User: The target is a clathrin/coatomer adaptor adaptin-like N-terminal domain-containing protein from core chlorophytes.

Target sequence: MTEARNKPRGELAELSAQLQNLCTAGKRTEKELRNAKKDVFKKVINYMTLGMDMSGLFPMMTSCANLSSEDLVLKKMLYLYLTHYASQTPDLALLTINQLQKDCADHDPMIRGLALRSLCSLRVANFLEYVGLEASAGCVGSVVC

Starting antibody Fv, with heavy (HC) and light (LC) chains each numbered sequentially: VH: EVQLVESGGGLVKPGGSLKLSCTASGFTFSSYQMSWVRQTPEKRLEWVAFIYNNGKGSYYPDTVKGRFTISRDNAENTLYLQMSSLKSEDTAIYYCARLQLHYFEYWGLGTTLTVSS VL: DIQMTQSPSSLSASLGGRVTITCKASQDVYEYVAWYQHKPGKGPRLLIHYASKLQPGIPSRFSGSGSGRDYSFSISNLEPEDVATYYCLQYYLLWSFGAGTKLELK

Predicted complex (target, then binder):
């Protein structure tokens, strides 16, 4: 197939602009902003699951959702996005694993549980060596992989 | 008008510690991700720390990981860089930068750190 | 890490002339490339983001283009205030700068 990933498509540019506008705008309530972000993230996830290459949105997705966000729904969608592409790109895998390891120590057991499930969904060849058994021990005891 | 003013640079011996500050004005500080970027004597620019707008996430390159800590006080509109175990390679001008999401949009004038015997 | 190979390392050009600086990324960066101007004693100044989008307040004689791994930055109608060092930045995956290009006038 062509080298389509060498240049953003019109849909990528439009979604990137929507995310930039939402994430830098200060005129809406925090609830309205979170809901609008979730709507755009759902579009990205839908396109991704339909086989469209959404990897060109990586900086916008991580900036808007903030990998340390306490909003569980945004974080879940962000981790679905990141884990989908991390298996194909070692640099994304390392960034994703580093943040998931931090979340395994989060004070909120729901965030810890999401982090463990997301780590288990990664299929990077060196995953267990990289994170070690200690990362698993830092999460909720029940493994949901 | 966006203003970023760095301070706290100076001369430090190898192995020493120093804390840099950056005072922000002219914008809602708590709405922006922030970063420290340094210019080496060889005129190379190197990103050294990033922090999310809410202060609850940070990233570092391997060259400084474990030695540098970025933090922010959103009530005081101040960004910090705590540096320890300093090496001669850390000698640089350190810039405070405000991100427009993911790229450095505004920079301060810098503060100079010199690490030498 | 994504490496940005910037060339040339230095340029000399005449007033009113045109120069072009290039950056080649070690992998696709999806046009997440910015260009900065840096003068001694000042902080870097953002000129271009997203490969080709001109920052507000920056003269249109500055331009950028590129896709994939290959990015270019040009200054037309060179003026004395354009004497500076110019840097590319990729911001697709963390941040990496090019080595810089020092521009001088003949």
């Amino acid at each position: 197939m062509t080298e389509a990933r060498n240049k953003p498509r019109g849909e990528l540019a439009e979604l990137s602009a929507q995310l930039q506008n939402l994430c830098t705008a200060g005129k809406r309530t925090e609830k309205e902003l979170r809901n609008a972000k979730k709507d755009v993230f759902k579009k990205v996830i839908n396109y991704m699951t339909l086989g469209m290459d959404m990897s060109g949105l990586f900086p916008m997705m991580t900036s808007c959702a903030n990998l340390s966000s306490e909003d569980l729904v945004l974080k879940k969608m962000l981790y679905l996005y990141l884990t989908h592409y991390a298996s194909q790109t070692p640099d994304l895998a390392l960034l994703t694993i580093n943040q998931l390891q931090k979340d395994c120590a989060d004070h909120d057991p729901m965030i810890r549980g999401l982090a463990l499930r997301s780590l288990c969904s990664l299929r990077v060849a060196n995953f267990l060596e990289y994170v070690g058994l200690e990362a698993s021990a830092g999460c909720v005891g029940s493994v949901v992989c | 008008e966006v203003q970023l003013v760095e301070s706290g640079g100076g001369l430090v011996k190898p192995g020493g510690s120093l804390k840099l500050s950056c005072t922000a004005s002219g914008f809602t500080f708590s709405s922006y991700q922030m970063s420290w970027v340094r210019q080496t004597p060889e005129k190379r620019l190197e990103w050294v720390a990033f922090i999310y707008n809410n202060g609850k996430g940070s990233y570092y390159p391997d060259t400084v990981k474990g030695r540098f800590t970025i933090s922010r006080d959103n009530a005081e509109n101040t960004l910090y860089l705590q540096m320890s175990s300093l090496k001669s390679e850390d000698t640089a001008i350190y810039y405070c930068a405000r991100l427009q999401l993911h790229y450095f949009e505004y920079w301060g004038l810098g503060t100079t750190l010199t690490v030498s015997s | 890490d994504i490496q940005m190979t910037q060339s040339p390392s230095s340029l000399s050009a005449s007033l009113g002339g045109r120069v072009t600086i290039t950056c080649k990324a070690s992998q696709d960066v999806y046009e997440y490339v910015a260009w900065y101007q840096h003068k001694p004693g000042k902080g870097p100044r953002l000129l271009i983001h997203y490969a080709s989008k001109l920052q507000p307040g920056i003269p249109s004689r500055f331009s950028g283009s590129g896709s994939g791994r290959d990015y270019s930055f040009s200054i037309s109608n060179l003026e004395p205030e354009d004497v500076a060092t110019y840097y590319c930045l990729q911001y697709y995956l963390l941040w990496s700068f090019g080595a810089g290009t020092k521009l001088e006038l003949k």

Reply: Every structure and binding effect discussed here is computed, and none is measured.

User: The first step is H to K at position 102 in HC CDR3. The histidine packs against target P59 and S63 and hydrogen-bonds to S63. How does lysine fare?

Reply: It ranks far lower than the starting design, which stays the template. No reliable binding pose emerges. In this setting, a flexible, charged chain may be unable to replace the ring's packing and hydrogen bond.

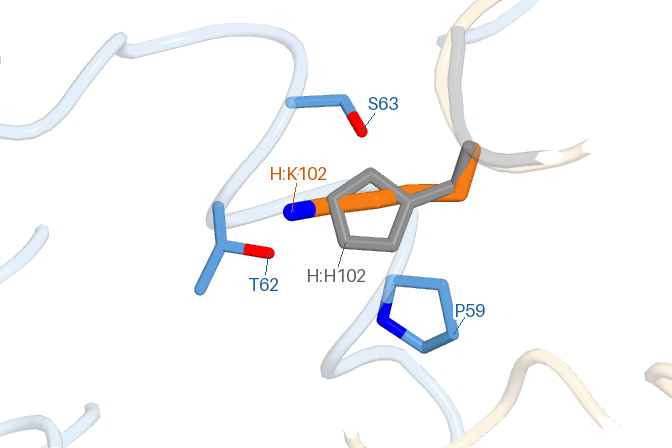
HC H to K at position 102, with the old side chain gray, the new one orange and target P59, T62 and S63 blue. Each close-up shows one of several predicted models, with close polar atoms joined by dashes; the text counts only contacts that most of the models share.

User: What about Q to G at position 33 in HC CDR1? The glutamine hydrogen-bonds to the backbone of target S63.

Reply: This is predicted to be very harmful, and the binder's placement becomes uncertain. Glycine has no side chain to reach that backbone, and it may also loosen the loop.

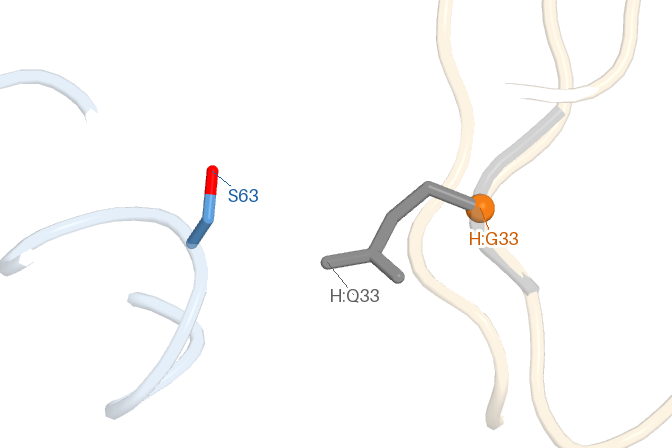
HC Q to G at position 33, laid onto the template's pose near target S63.

User: Next is Y to K at position 50 in LC CDR2, where the tyrosine has no consistent target contact.

Reply: The change is computed to be strongly unfavorable, with no dependable pose. The contacts do not explain this, though the ring might support neighboring loops.

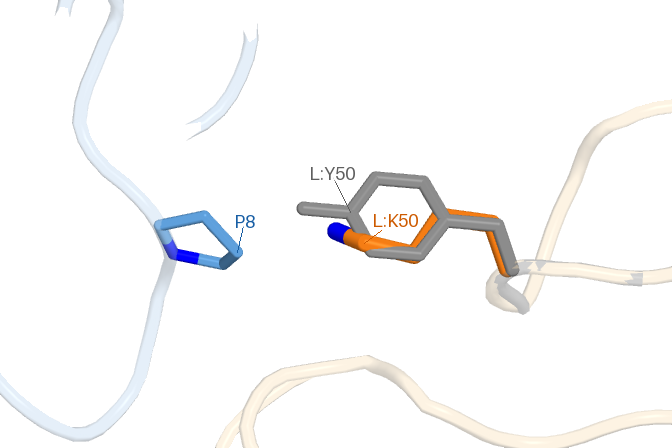
LC Y to K at position 50, laid onto the template's pose with target P8.

User: HC K56, in CDR2, hydrogen-bonds through its backbone to target S68. What does K to L at position 56 do?

Reply: It is predicted to destabilize the complex, leaving the docking unresolved. Leucine could make the same backbone bond, so the cost may lie in putting a hydrophobic group where a charged one sits.

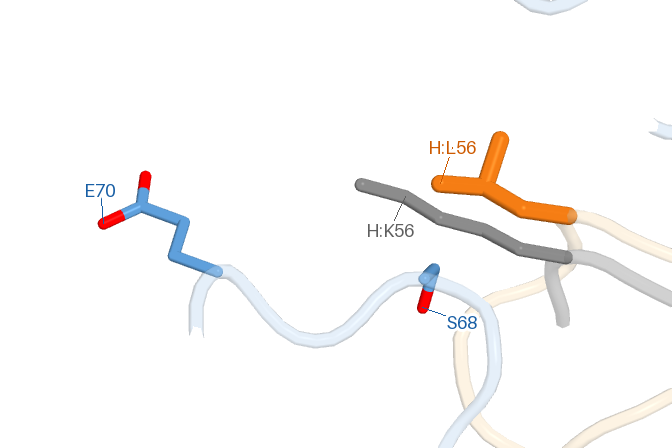
HC K to L at position 56, with target S68 and E70.

User: In the same loop, HC Y52 hydrogen-bonds to the backbone of target T62 and L67 and rests against N66 and L67. How about Y to H at position 52?

Reply: That ranks far below the template and gives no trustworthy pose. Histidine is shorter and more polar, so it probably cannot match tyrosine's reach or packing surface.

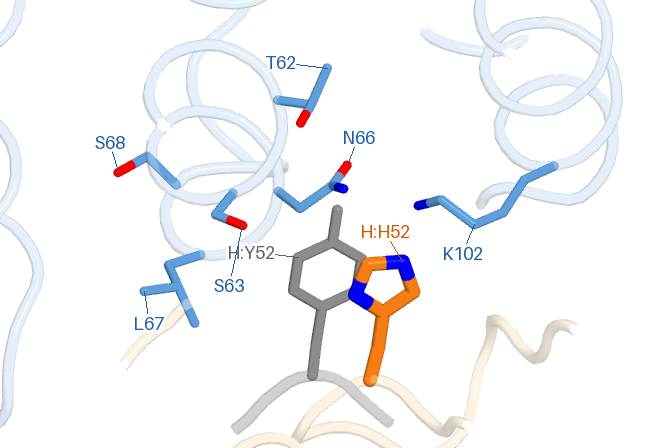
HC Y to H at position 52, with target T62, S63, N66, L67 and S68.

User: Now Y to S at position 92 in LC CDR3. The tyrosine lies against target F58 and P59 and hydrogen-bonds to the S55 backbone.

Reply: Serine is computed to be unfavorable, and no clear binding arrangement results. It keeps a hydroxyl, but likely holds it too far from target S55 and leaves the nonpolar patch uncovered.

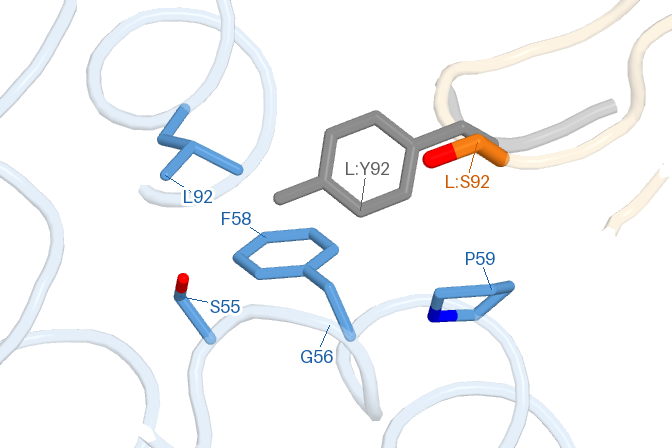
LC Y to S at position 92, with target S55, G56, F58 and P59.

User: HC N54, in CDR2, only grazes target N66. What follows from N to D at position 54?

Reply: The design ranks far higher and becomes the template. The aspartate itself just brushes target N66 and S68. Elsewhere, HC Y32 gains packing against target A25, while HC Q100 meets target T24 and hydrogen-bonds to the A25 backbone. Hydrogen bonds disappear between HC Y52 and target T62, HC Y59 and target Q99, and LC Y30 and target S55. Aspartate adds negative charge with little difference in shape, so the benefit may come from the binder settling toward the target's T24 and A25 loop.

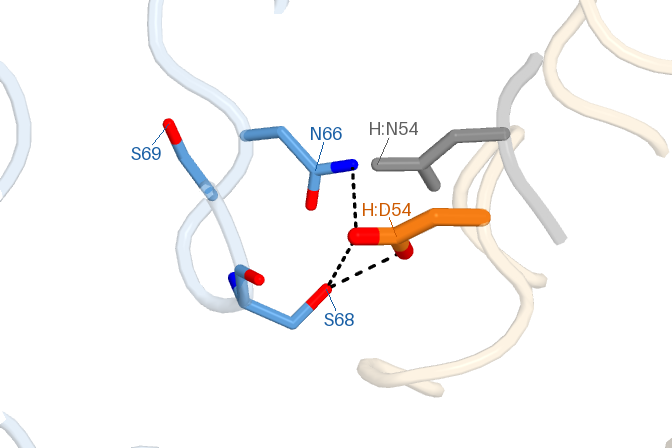
HC N to D at position 54, with target N66, S68 and S69.

User: On this template, LC Y30 in CDR1 packs against target L12 and G56. What about Y to F at position 30?

Reply: It is predicted to be harmless but no improvement, so tyrosine stays. Phenylalanine keeps the contact with target G56, though not L12. HC Y32 picks up target G26, and LC L93 picks up target D91 and L92. The hydroxyl appears dispensable.

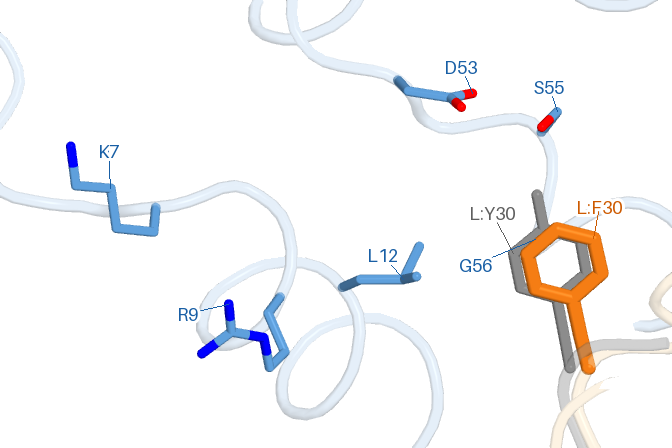
LC Y to F at position 30, with target K7, R9, L12, S55 and G56.

User: The next step is Q to S at position 33 in HC CDR1. The glutamine now touches target T62 and S63 only lightly.

Reply: This ranks lower. Serine makes no lasting target contact, and HC Q100 loses its hold on target T24 and A25, despite gains elsewhere such as HC L101 against target S63. Since glycine also does poorly, glutamine's length may help position the neighboring HC CDR3.

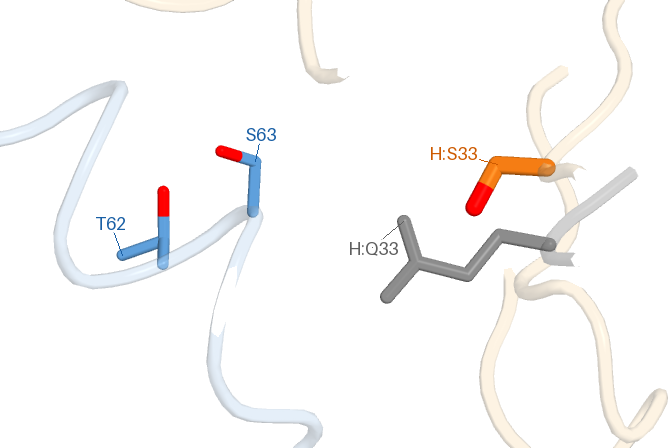
HC Q to S at position 33, with target T62 and S63.

User: HC Y52 still packs against target N66 and L67. How does Y to I at position 52 compare?

Reply: It is predicted to destabilize the complex greatly. Isoleucine hardly reaches target N66, and HC Q100 again lets go of target T24 and A25. Together with histidine's result, this suggests that the site needs a large aromatic ring, and that hydrophobicity alone is insufficient.

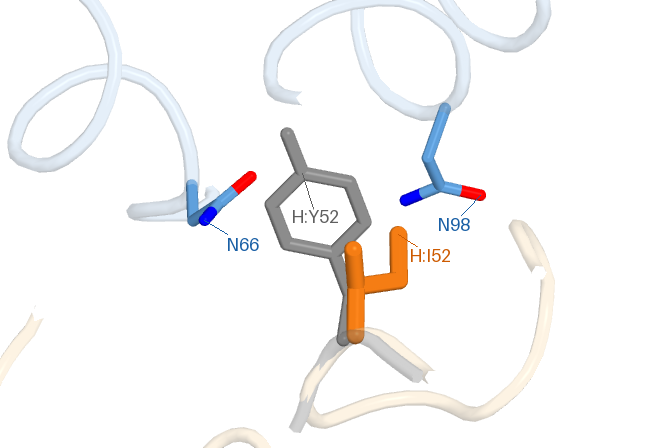
HC Y to I at position 52, with the old binder laid onto the new pose beside target N66 and N98.

User: What of Y to E at position 30 in LC CDR1, replacing the ring that rests on target L12 and G56?

Reply: Glutamate is computed to be highly unfavorable, and the binder cannot be placed with confidence. Phenylalanine is tolerated here, so the likely problem is exchanging a ring for a charge against a nonpolar surface.

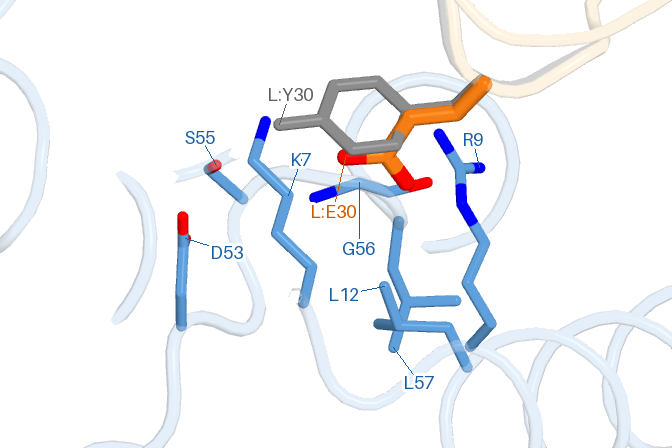
LC Y to E at position 30, laid onto the template's pose near target K7, R9, L12, D53 and G56.

User: Nearby, LC D28 forms a salt bridge with target R9. What happens with D to E at position 28?

Reply: The ranking is about level, and the template keeps aspartate. Glutamate has no persistent target contact, while LC L93 gains packing against target L92. This salt bridge may contribute little, as is common for charge pairs exposed to water.

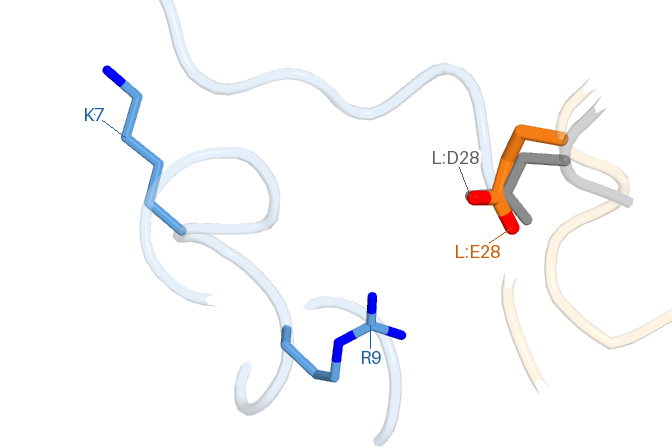
LC D to E at position 28, with target K7 and R9.

User: Then Y to T at position 32 in LC CDR1. The tyrosine hydrogen-bonds to target S16 and the G56 backbone, and covers P59 and M60.

Reply: The change is predicted to be harmful. Threonine retains only the packing against target P59. New HC hydrogen bonds form to target T62, S63 and S69, but HC Q100 loses target A25 and HC L101 loses target T24. Threonine is probably too short to bridge the target helices that tyrosine spans.

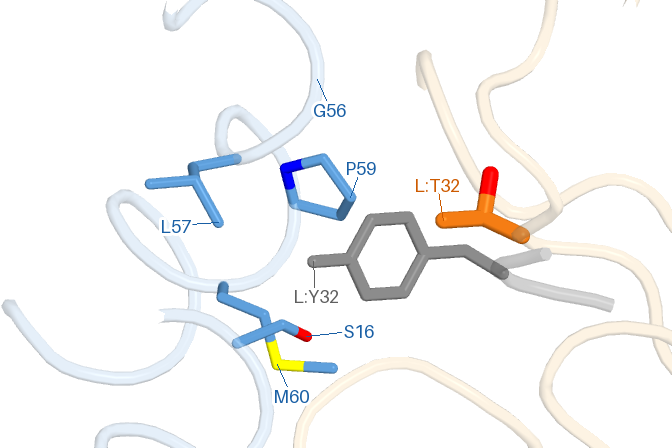
LC Y to T at position 32, with target S16, G56, P59 and M60.

User: In the current template, HC H102 packs only against target P59. What does H to K at position 102 do here?

Reply: It is predicted to stabilize the complex, and it joins HC D54 in the template. Lysine lies along target P59, T62 and S63, probably using its long hydrocarbon stem. LC L93 gains target D91, while LC Y92 loses target F58. The same change ranks far lower on the starting design, so its effect depends on HC position 54. One plausible reason is that histidine no longer has a hydrogen bond to target S63 to give up.

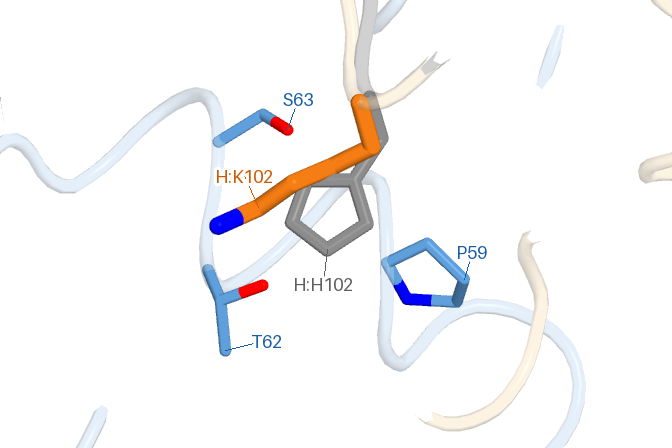
HC H to K at position 102, with target P59, T62 and S63.

User: LC Y92 now packs against target S55, G56 and P59 and still bonds to the S55 backbone. How does Y to S at position 92 fare on this template?

Reply: It ranks far lower, without a well-defined pose. Serine falls short in both backgrounds, which suggests a continuing need for tyrosine's bulk and reach.

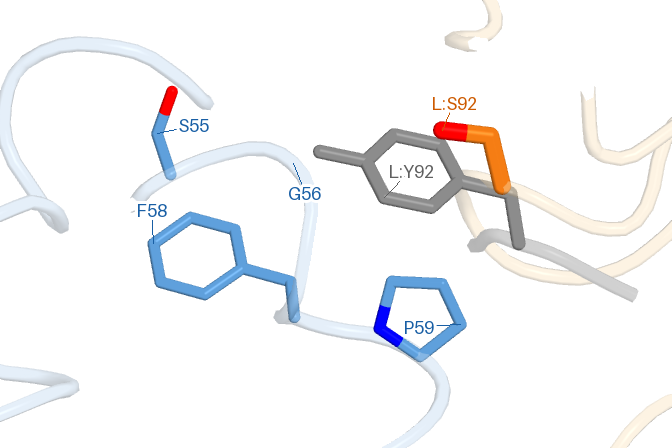
LC Y to S at position 92, with target S55, G56, F58 and P59.

User: LC Y50 now hydrogen-bonds to target S16 and leans on Q20. What about Y to R at position 50?

Reply: Arginine is computed to be unfavorable. It keeps the bond to target S16 but loses the Q20 packing. The LC D28 salt bridge to target R9 also goes, as do LC Y30 against target L12 and HC Y59 against target N98, although contacts with target S55 and F58 return. With lysine also ranking lower, the position seems to prefer a ring to a flexible positive chain.

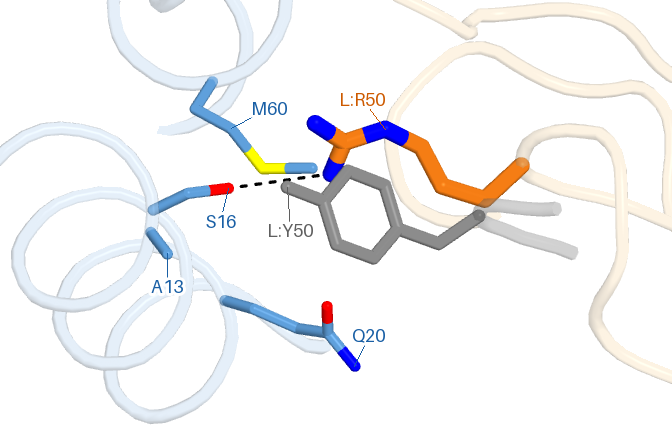
LC Y to R at position 50, with target A13, S16, Q20 and M60.

User: Which design ranks highest overall?

Reply: The one carrying N to D at position 54 and H to K at position 102, both in HC. It ranks far above the start, and its interface is predicted with moderate confidence.

Its sequence: VH: EVQLVESGGGLVKPGGSLKLSCTASGFTFSSYQMSWVRQTPEKRLEWVAFIYNDGKGSYYPDTVKGRFTISRDNAENTLYLQMSSLKSEDTAIYYCARLQLKYFEYWGLGTTLTVSS VL: DIQMTQSPSSLSASLGGRVTITCKASQDVYEYVAWYQHKPGKGPRLLIHYASKLQPGIPSRFSGSGSGRDYSFSISNLEPEDVATYYCLQYYLLWSFGAGTKLELK

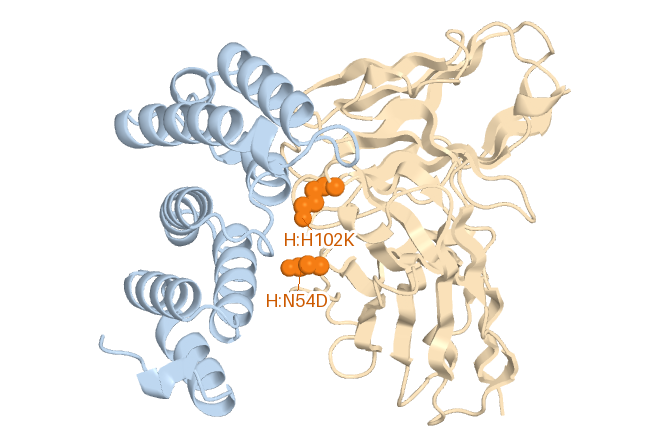
The whole final complex, with the target pale blue, the binder pale orange and side chains that differ from the start as orange spheres.

User: What does this target want from a binder?

Reply: The predictions favor LC aromatic rings over the target's helices. LC Y32 and Y92 cover target P59 and bond to the nearby backbone, LC Y50 meets target S16 and Q20, and LC position 30 takes tyrosine or phenylalanine against target G56.

On the HC side, they favor aspartate at position 54, which hydrogen-bonds to target S68 in the final model. With that in place, they favor HC K102 along target P59, T62 and S63. HC Y32 and Q100 hold target A25, and HC L101 packs against target Q20, C23, T24 and M60, though no step tests those positions. HC Q33, Y52 and K56 are best kept, even without prominent final contacts.

The predictions argue against shrinking the tested tyrosines, putting glutamate at LC position 30 or a positive chain at LC position 50, shortening HC Q33, placing leucine at HC position 56, and introducing HC K102 without HC D54.